# Reading a nanobody interface on a diphthamide synthase domain-containing protein

The starting design was a 126-residue nanobody that lay against a diphthamide synthase domain-containing protein, mainly through CDR2 and CDR3. All structures and binding outcomes here were computed by a predictive model, not measured.

Target sequence: MKVAVLASGGKDSTYASWWALMQGWSLEVMITVKITGDDSMMFQLQNTEIAEFQAKSIGVEWLKVNSSGIENDEIDELEDAIREFGGALDAIVVGALRSDYQKTRIERMCERLNLISFCPLWHHSPTEHMNSLIEHGFDVRIVSVSSEGLDQRWLGEKITKESLEELTILSNKFRFNLDGEGGEFETITLDAPHFKKTIICEGEKTWNGVRGVWDITKIQLSP

Starting nanobody: QVQLVESGGGLVQAGGSLRLSCAASGRTDIIAAMGWFRQAPGKEREIVGAIEWDGGSTYYADSVRGRVTISRDYAQNTVYLQMNSLKPEDTAVYYCAAAQVQRTRRGGVSYTYKYWGQGTQVTVSS

Backbone model:
Amino acid sequence: MKVAVLASGGKDSTYASWWALMQGWSLEVMITVKITGDDSMMFQLQNTEIAEFQAKSIGVEWLKVNSSGIENDEIDELEDAIREFGGALDAIVVGALRSDYQKTRIERMCERLNLISFCPLWHHSPTEHMNSLIEHGFDVRIVSVSSEGLDQRWLGEKITKESLEELTILSNKFRFNLDGEGGEFETITLDAPHFKKTIICEGEKTWNGVRGVWDITKIQLSP
Amino acid sequence: QVQLVESGGGLVQAGGSLRLSCAASGRTDIIAAMGWFRQAPGKEREIVGAIEWDGGSTYYADSVRGRVTISRDYAQNTVYLQMNSLKPEDTAVYYCAAAQVQRTRRGGVSYTYKYWGQGTQVTVSS
């Protein structure tokens, strides 16, 4: 099976790329949609350029798709980029957790492209997923927070057994999604089992009292 | 260039346990991952789980999660599949496979399960 992965740079899309390799499939390209506007219903806004370095570390081609983030245009722009890739694909793999909006639009796009869609994390338990990332050696860092209970100290925080325990307590108290599905936080992945090199990054943290962002300004692969 | 030999299959009652072994020989330096697969009569072969050879990270299919454990003896080039709480639907021929990293024609990456054992029968009676 020849697949493309929609790569946001976050934990879920990185897991999806690893999952695809574990099936014995060929990962032909990692595709990142970069939103040039200030909002999107489909795609992550923060630090998506890390996905280029993830692709380099895995040893796979990276395809960047620029989008304004306007509803429906985002999917058409992605679809056009996949057509131009040359049709060597059998399937698209995505890291969607529970968003019917994302899943339905990707499925419909795949139908138009004559591709299969796979969503390996669909409705998986948040606790099991977050623990699995830790157990399998994913280096996951929080890069944005926008929920009551999450403050600026979480920016850049690595998801470990200890920090996940604290995050779980906060998630229960403030009723946000432990896996960030609702956008309560966003992540990047700096290392995973299929990475040949780790990613080293630096950035600036900003906080406005209710939202925080770790804006990555320098990215490199380990020596 | 890699030879795989499975052992440990047999007949077991539902709720029982079984441990499968897979010994690798030959060019084991090219192994990126070891996988366990199974094929029930009239069904397609499916992955049960896998282990990354160097890092030891394990993957389990949803159908067996919580009931199986994959481990390795890196020095002996051997992987194990410990199966617990066996069910009649676990009845299948179980295969060990070894993957190597390959580049695809378009510059992609594959964990190609290129080397396969002969398989070992597991039968779970109710």

Numbering runs sequentially along each chain, not by an antibody scheme. In CDR2, Tyr59 rested on the target's helical Trp18, Trp19 and Met22, while Ser57 and Thr58 hydrogen-bonded to target His136. In CDR3, Tyr111 covered target Leu21 and Met22, Tyr113 bonded to the backbone of that methionine, and Val109 paired backbones with target Leu27. Each mutant was compared with its parent, the best design up to that point.

## 1. Positions 58, 107 and 113

Changing threonine 58 to asparagine, glycine 107 to valine and tyrosine 113 to serine was predicted to destabilize the complex greatly. No reliable pose emerged. Serine is probably too short to reach the target's Met22 backbone as tyrosine had, although that replacement was not isolated.

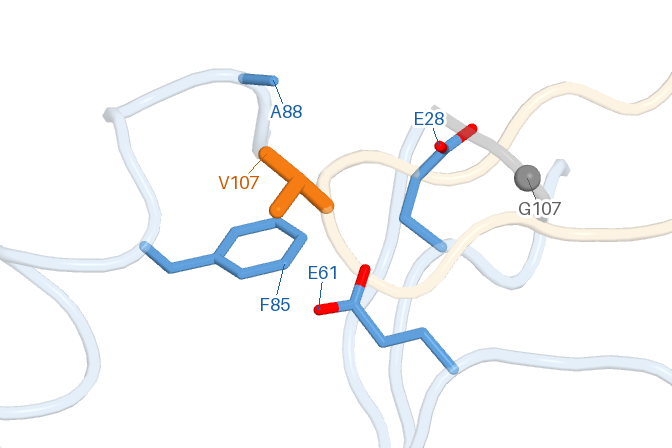
Glycine 107 to valine on the parent's pose near target Glu61 and Phe85, with the old residue gray, the new orange and the target blue. In every panel, a dashed line is a polar contact in that particular model; only those that persist from model to model count as bonds in the text.

## 2. Positions 52 and 111

Glutamate 52 to serine with tyrosine 111 to valine was predicted to stabilize the complex greatly, and both were carried forward. Ser52 gave up target Trp18 and Pro193, and Val111 kept only target Leu21. Meanwhile, framework Ile47 and Arg65 gained contacts with target Met22 and Glu128, respectively. Removing a charge beside a hydrophobic surface may have helped, but neither replacement can take sole credit.

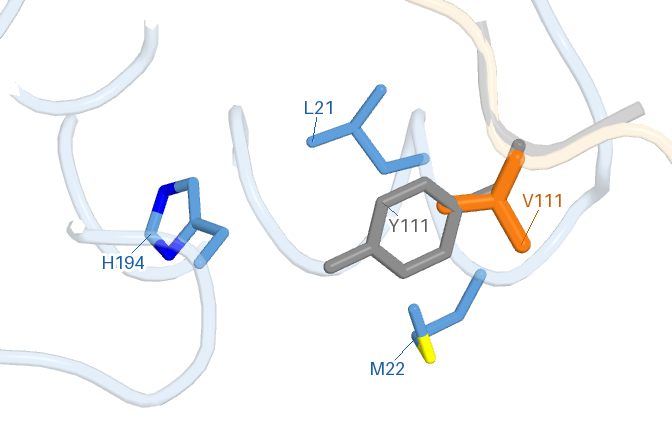
Tyrosine 111 to valine beside target Leu21, Met22 and His194.

## 3. Positions 103 and 111

Arginine 103 to tyrosine plus valine 111 to tyrosine was predicted to destabilize the complex. Tyr111 recovered target Met22 while binder Ile47 lost it, and Tyr103 only grazed the surface. Binder Asp62 also let go of target His124, so framework losses may have outweighed the gains.

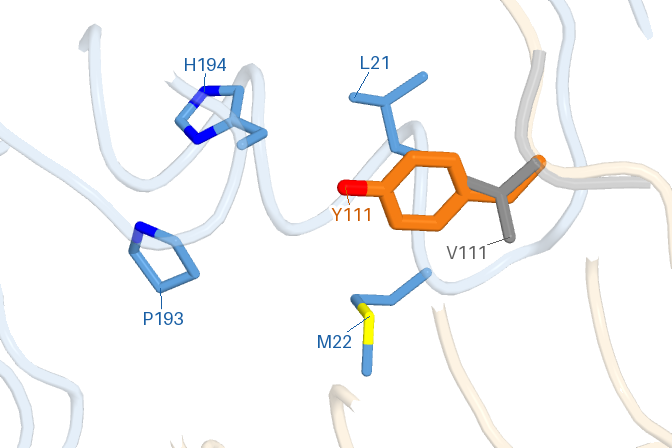
Valine 111 to tyrosine beside target Leu21, Met22 and Pro193.

## 4. Positions 103, 104 and 106

Arginine 103 to glutamate, threonine 104 to serine and arginine 106 to lysine brought a large predicted destabilization. The mutant could not be placed with confidence. In the parent, Thr104 had bonded to target Glu28, and a new carboxylate nearby might have repelled that glutamate.

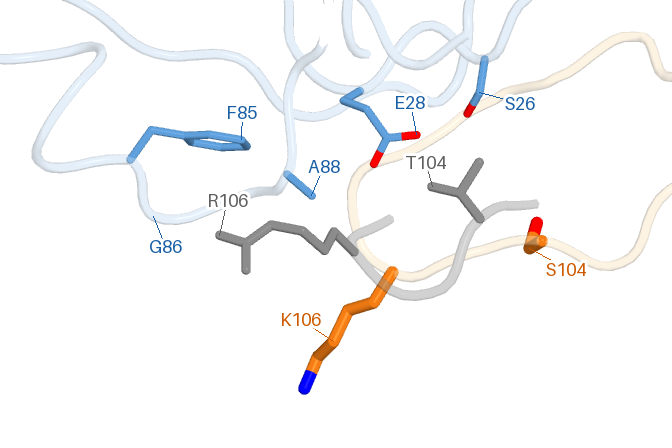
Arginine 106 to lysine and threonine 104 to serine near target Glu28 and Phe85.

## 5. Positions 104 and 109

Threonine 104 to isoleucine and valine 109 to glutamine were predicted to destabilize the complex severely, leaving the pose uncertain. Isoleucine lacks a hydroxyl to offer target Glu28. Glutamine could still pair backbones with target Leu27, but its polar side chain probably suited the nearby leucines poorly.

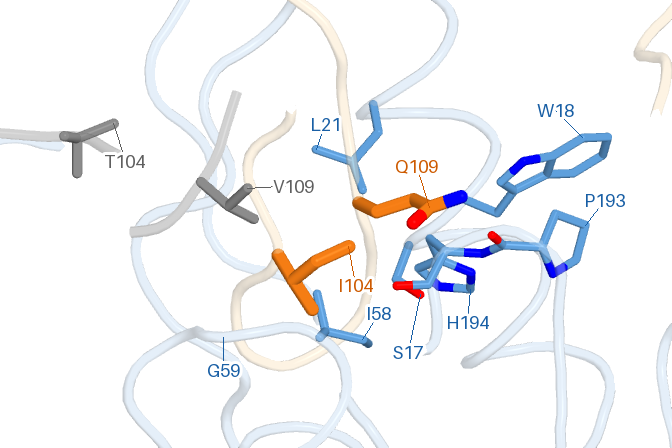
Threonine 104 to isoleucine and valine 109 to glutamine on the parent's pose, with target Trp18, Leu21 and Ile58.

## 6. Positions 59 and 113

With tyrosine 59 to leucine and tyrosine 113 to tryptophan, the complex was predicted to be strongly destabilized. No dependable arrangement was found. The tyrosines had bonded to target Gln23 and the Met22 backbone, so lost hydroxyls or altered shapes could have been responsible.

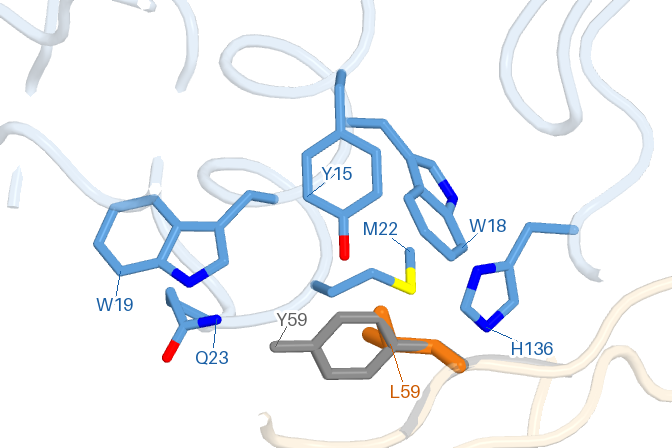
Tyrosine 59 to leucine on the parent's pose near target Trp18, Met22 and Gln23.

## 7. Positions 106 and 111

Arginine 106 to proline with valine 111 to threonine was predicted to destabilize the complex greatly, and its geometry was unresolved. Proline restricts the backbone and probably could not replace arginine against target Phe85, while threonine would bring a hydroxyl toward nonpolar target Leu21.

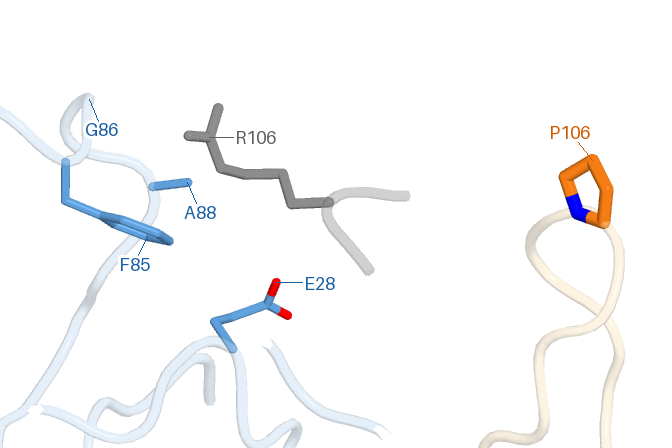
Arginine 106 to proline on the parent's pose near target Glu28 and Phe85.

## 8. Positions 59, 109 and 111

Tyrosine 59 to threonine, valine 109 to isoleucine and valine 111 to methionine were predicted to stabilize the complex, and this mutant became the parent. Thr59 sat against target Trp18, Trp19 and Met22. Ile109 kept its backbone pairing and reached target Leu21, while Met111 added a backbone bond to target Trp25. Binder Ala33 and Ser57 also gained packing against the helix, suggesting a closer overall fit.

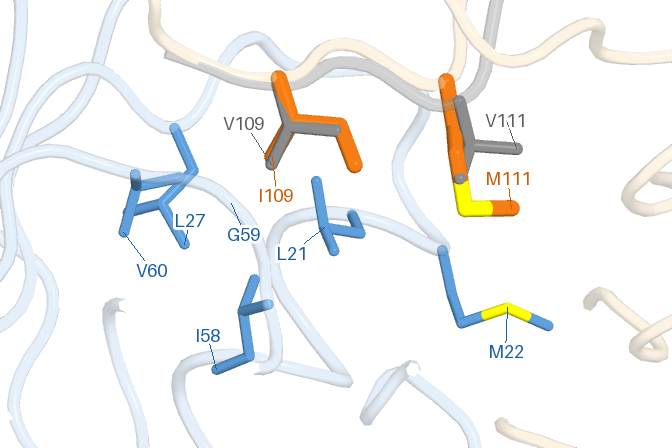
Valine 109 to isoleucine and valine 111 to methionine beside target Leu21, Met22 and Leu27.

## 9. Positions 51 and 59

Isoleucine 51 to lysine plus threonine 59 to glutamine was predicted to destabilize the complex sharply. Gln59 traded packing on target Met22 for a hydrogen bond to target Gln23, and position 51 remained peripheral. These modest shifts hardly explain the size of the loss; lysine may have disturbed the nanobody's own packing.

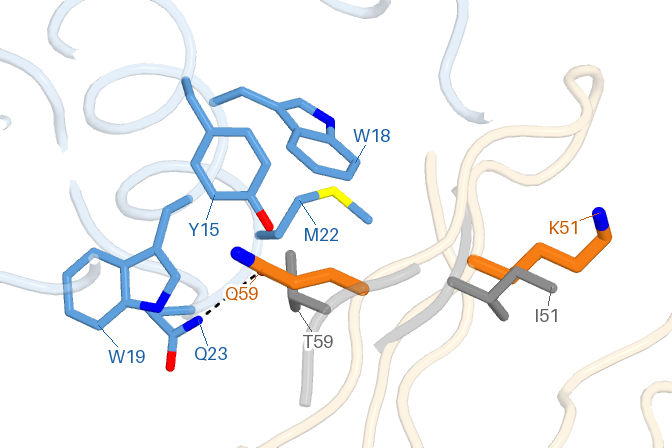
Threonine 59 to glutamine and isoleucine 51 to lysine, with target Trp18, Met22 and Gln23.

## 10. Positions 109 and 110

Isoleucine 109 to leucine and serine 110 to histidine gave a large predicted destabilization. The nanobody adopted a different pose, with Leu109 against target Arg175 and His110 against target Ser146 and Gly183. The altered segment presumably fitted less well along target Ser26 and Leu27.

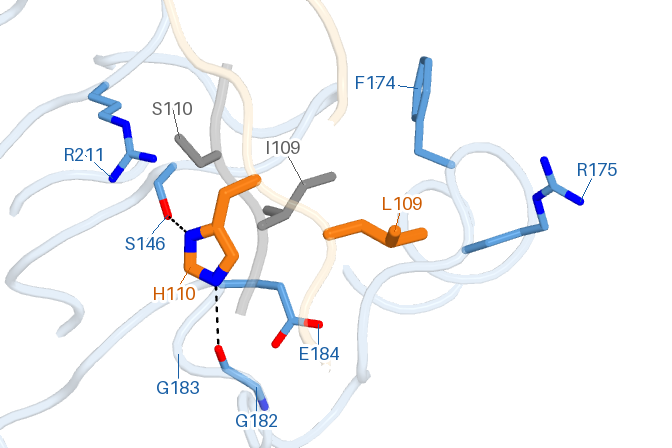
Isoleucine 109 to leucine and serine 110 to histidine near target Ser146, Arg175 and Gly183, with the parent laid onto the mutant's pose.

## 11. Positions 106 and 113

Arginine 106 to glutamate with tyrosine 113 to asparagine was predicted to destabilize the complex severely. No convincing pose remained. Glutamate cannot donate a side-chain hydrogen bond to the target's Phe85 backbone, and asparagine lacks the ring that had covered target Gln23 and Gly24. Either might have mattered.

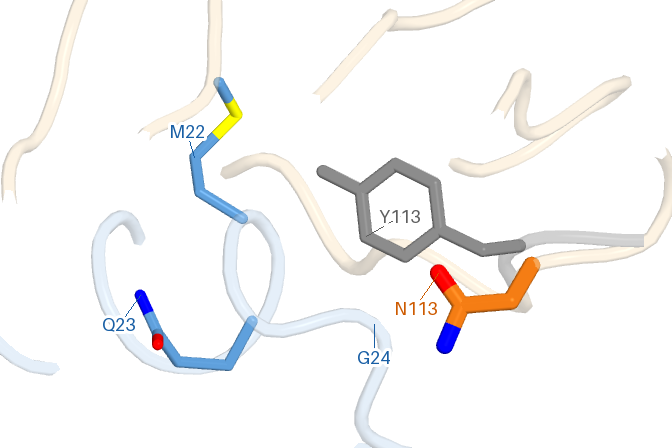
Tyrosine 113 to asparagine on the parent's pose near target Met22, Gln23 and Gly24.

## 12. Positions 50, 106 and 110

Together, alanine 50 to glutamate, arginine 106 to glycine and serine 110 to glycine were predicted to destabilize the complex greatly. Placement was unreliable. The glycines removed side chains that had met target Phe85 and Ser26 and perhaps loosened CDR3, while glutamate would put a charge near target Met22.

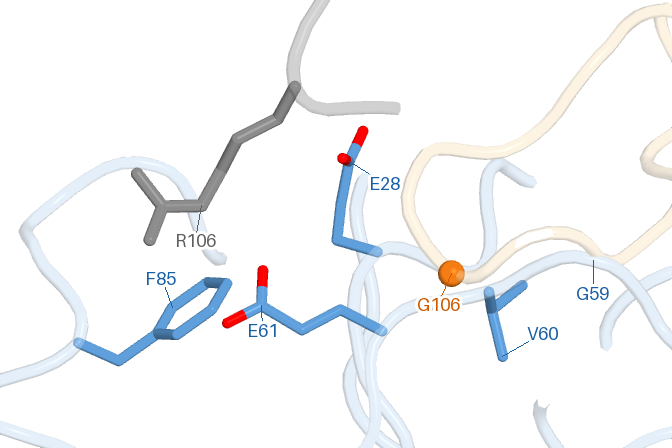
Arginine 106 to glycine on the parent's pose near target Glu28, Glu61 and Phe85.

## 13. Positions 51, 107 and 109

For isoleucine 51 to methionine, glycine 107 to leucine and isoleucine 109 to arginine, the prediction was strong destabilization, with no settled pose. Arginine was probably a poor substitute against target Leu21, and leucine may have crowded the loop near target Gly59 and Val60.

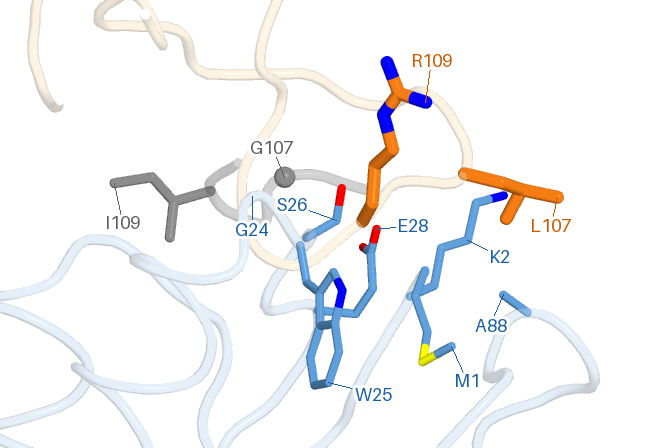
Isoleucine 109 to arginine and glycine 107 to leucine on the parent's pose, with target Trp25, Ser26 and Glu28.

## 14. Positions 58 and 109

Threonine 58 to valine with isoleucine 109 to valine left predicted stability about unchanged, and the parent was kept. Val58 exchanged hydrogen bonding to target His136 for packing. Val109 retained target Leu21 and Leu27 and also touched target Ile58 and Gly59, suggesting that either branched hydrophobe could serve.

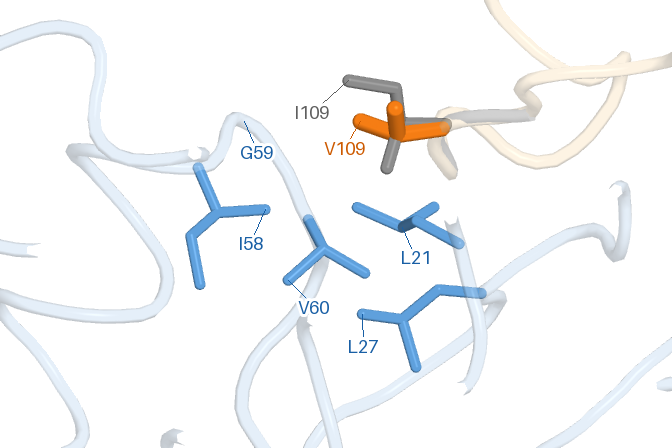
Isoleucine 109 to valine beside target Leu21, Leu27 and Ile58.

## 15. Positions 50 and 104

Alanine 50 to valine and threonine 104 to asparagine were predicted to destabilize the complex greatly. Without a trustworthy pose, the cause was unclear. Valine might have crowded target Met22, or asparagine might have reshaped the loop beside target Glu28.

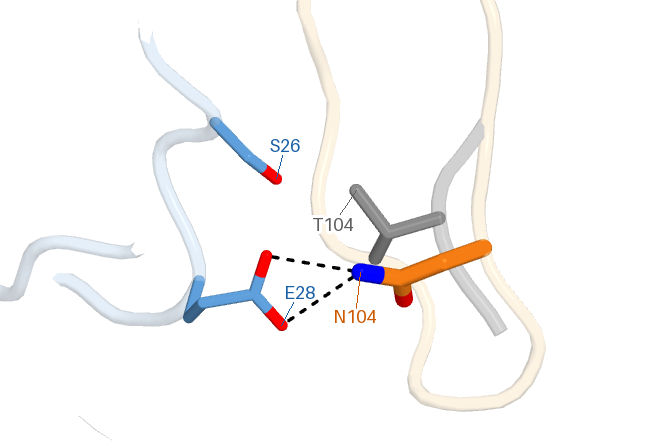
Threonine 104 to asparagine near target Ser26 and Glu28.

## 16. Positions 108 and 111

Glycine 108 to serine plus methionine 111 to tyrosine was predicted to stabilize the complex, and both were retained. Ser108 met target Glu28 as binder Thr104 left it, and Tyr111 spanned target Leu21 and Met22. Binder Gly107 paired backbones with target Glu61, while Ile109 gained packing on target Leu27 and Ile58. Tyr111 had also appeared in the less favorable third mutant, so its value probably depended on its surroundings.

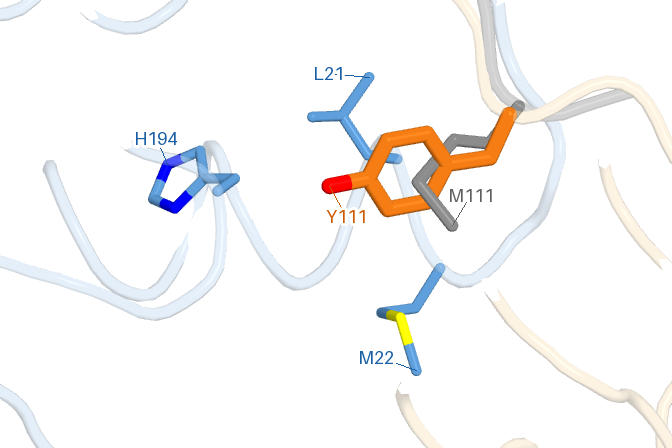
Methionine 111 to tyrosine beside target Leu21, Met22 and His194.

## 17. Positions 58 and 110

Threonine 58 to leucine with serine 110 to threonine was predicted to destabilize the complex greatly. Yet Leu58 added packing on target His136, and Thr110 gained a hydrogen bond to target Ser26. The contacts did not explain the result.

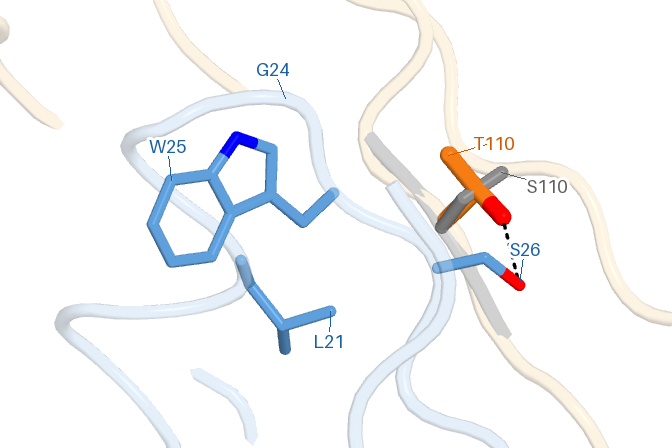
Serine 110 to threonine near target Gly24, Trp25 and Ser26.

## The resulting design and its target

Mutant 16 was the best overall, predicted to stabilize the complex greatly relative to the start, with a confidently modelled interface. It carried glutamate 52 to serine, tyrosine 59 to threonine, glycine 108 to serine and valine 109 to isoleucine; position 111 had returned to tyrosine.

Final nanobody: QVQLVESGGGLVQAGGSLRLSCAASGRTDIIAAMGWFRQAPGKEREIVGAISWDGGSTTYADSVRGRVTISRDYAQNTVYLQMNSLKPEDTAVYYCAAAQVQRTRRGSISYTYKYWGQGTQVTVSS

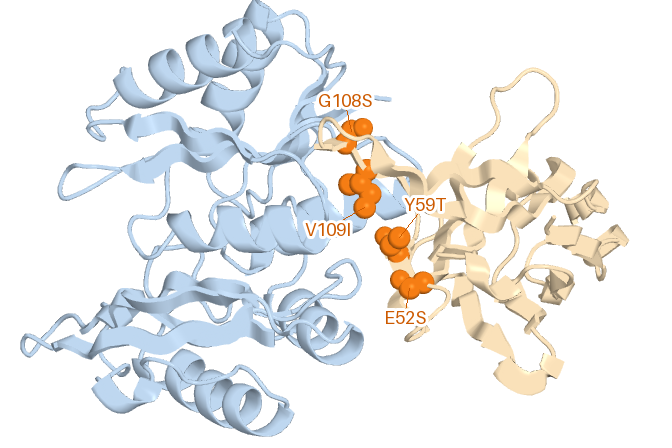
The whole final complex, with the target pale blue, the binder pale orange and side chains that differ from the start as orange spheres.

The predictions favored covering the target's hydrophobic Trp18, Leu21 and Met22 with compact, uncharged CDR2 residues, such as Ala50 and Thr59, and a largely nonpolar side chain at binder position 111. In CDR3, they favored isoleucine or valine at 109, paired by its backbone with target Leu27, flanked by small serines, with Tyr113 reaching the target's Met22 backbone.

They disfavored mutants that introduced charge at binder positions 50, 51 or 109, enlarged Gly107, or replaced Thr104, Arg106, Ser110 or Tyr113. Because every mutant combined replacements, these preferences remain inferences, and extra contacts alone did not guarantee greater predicted stability.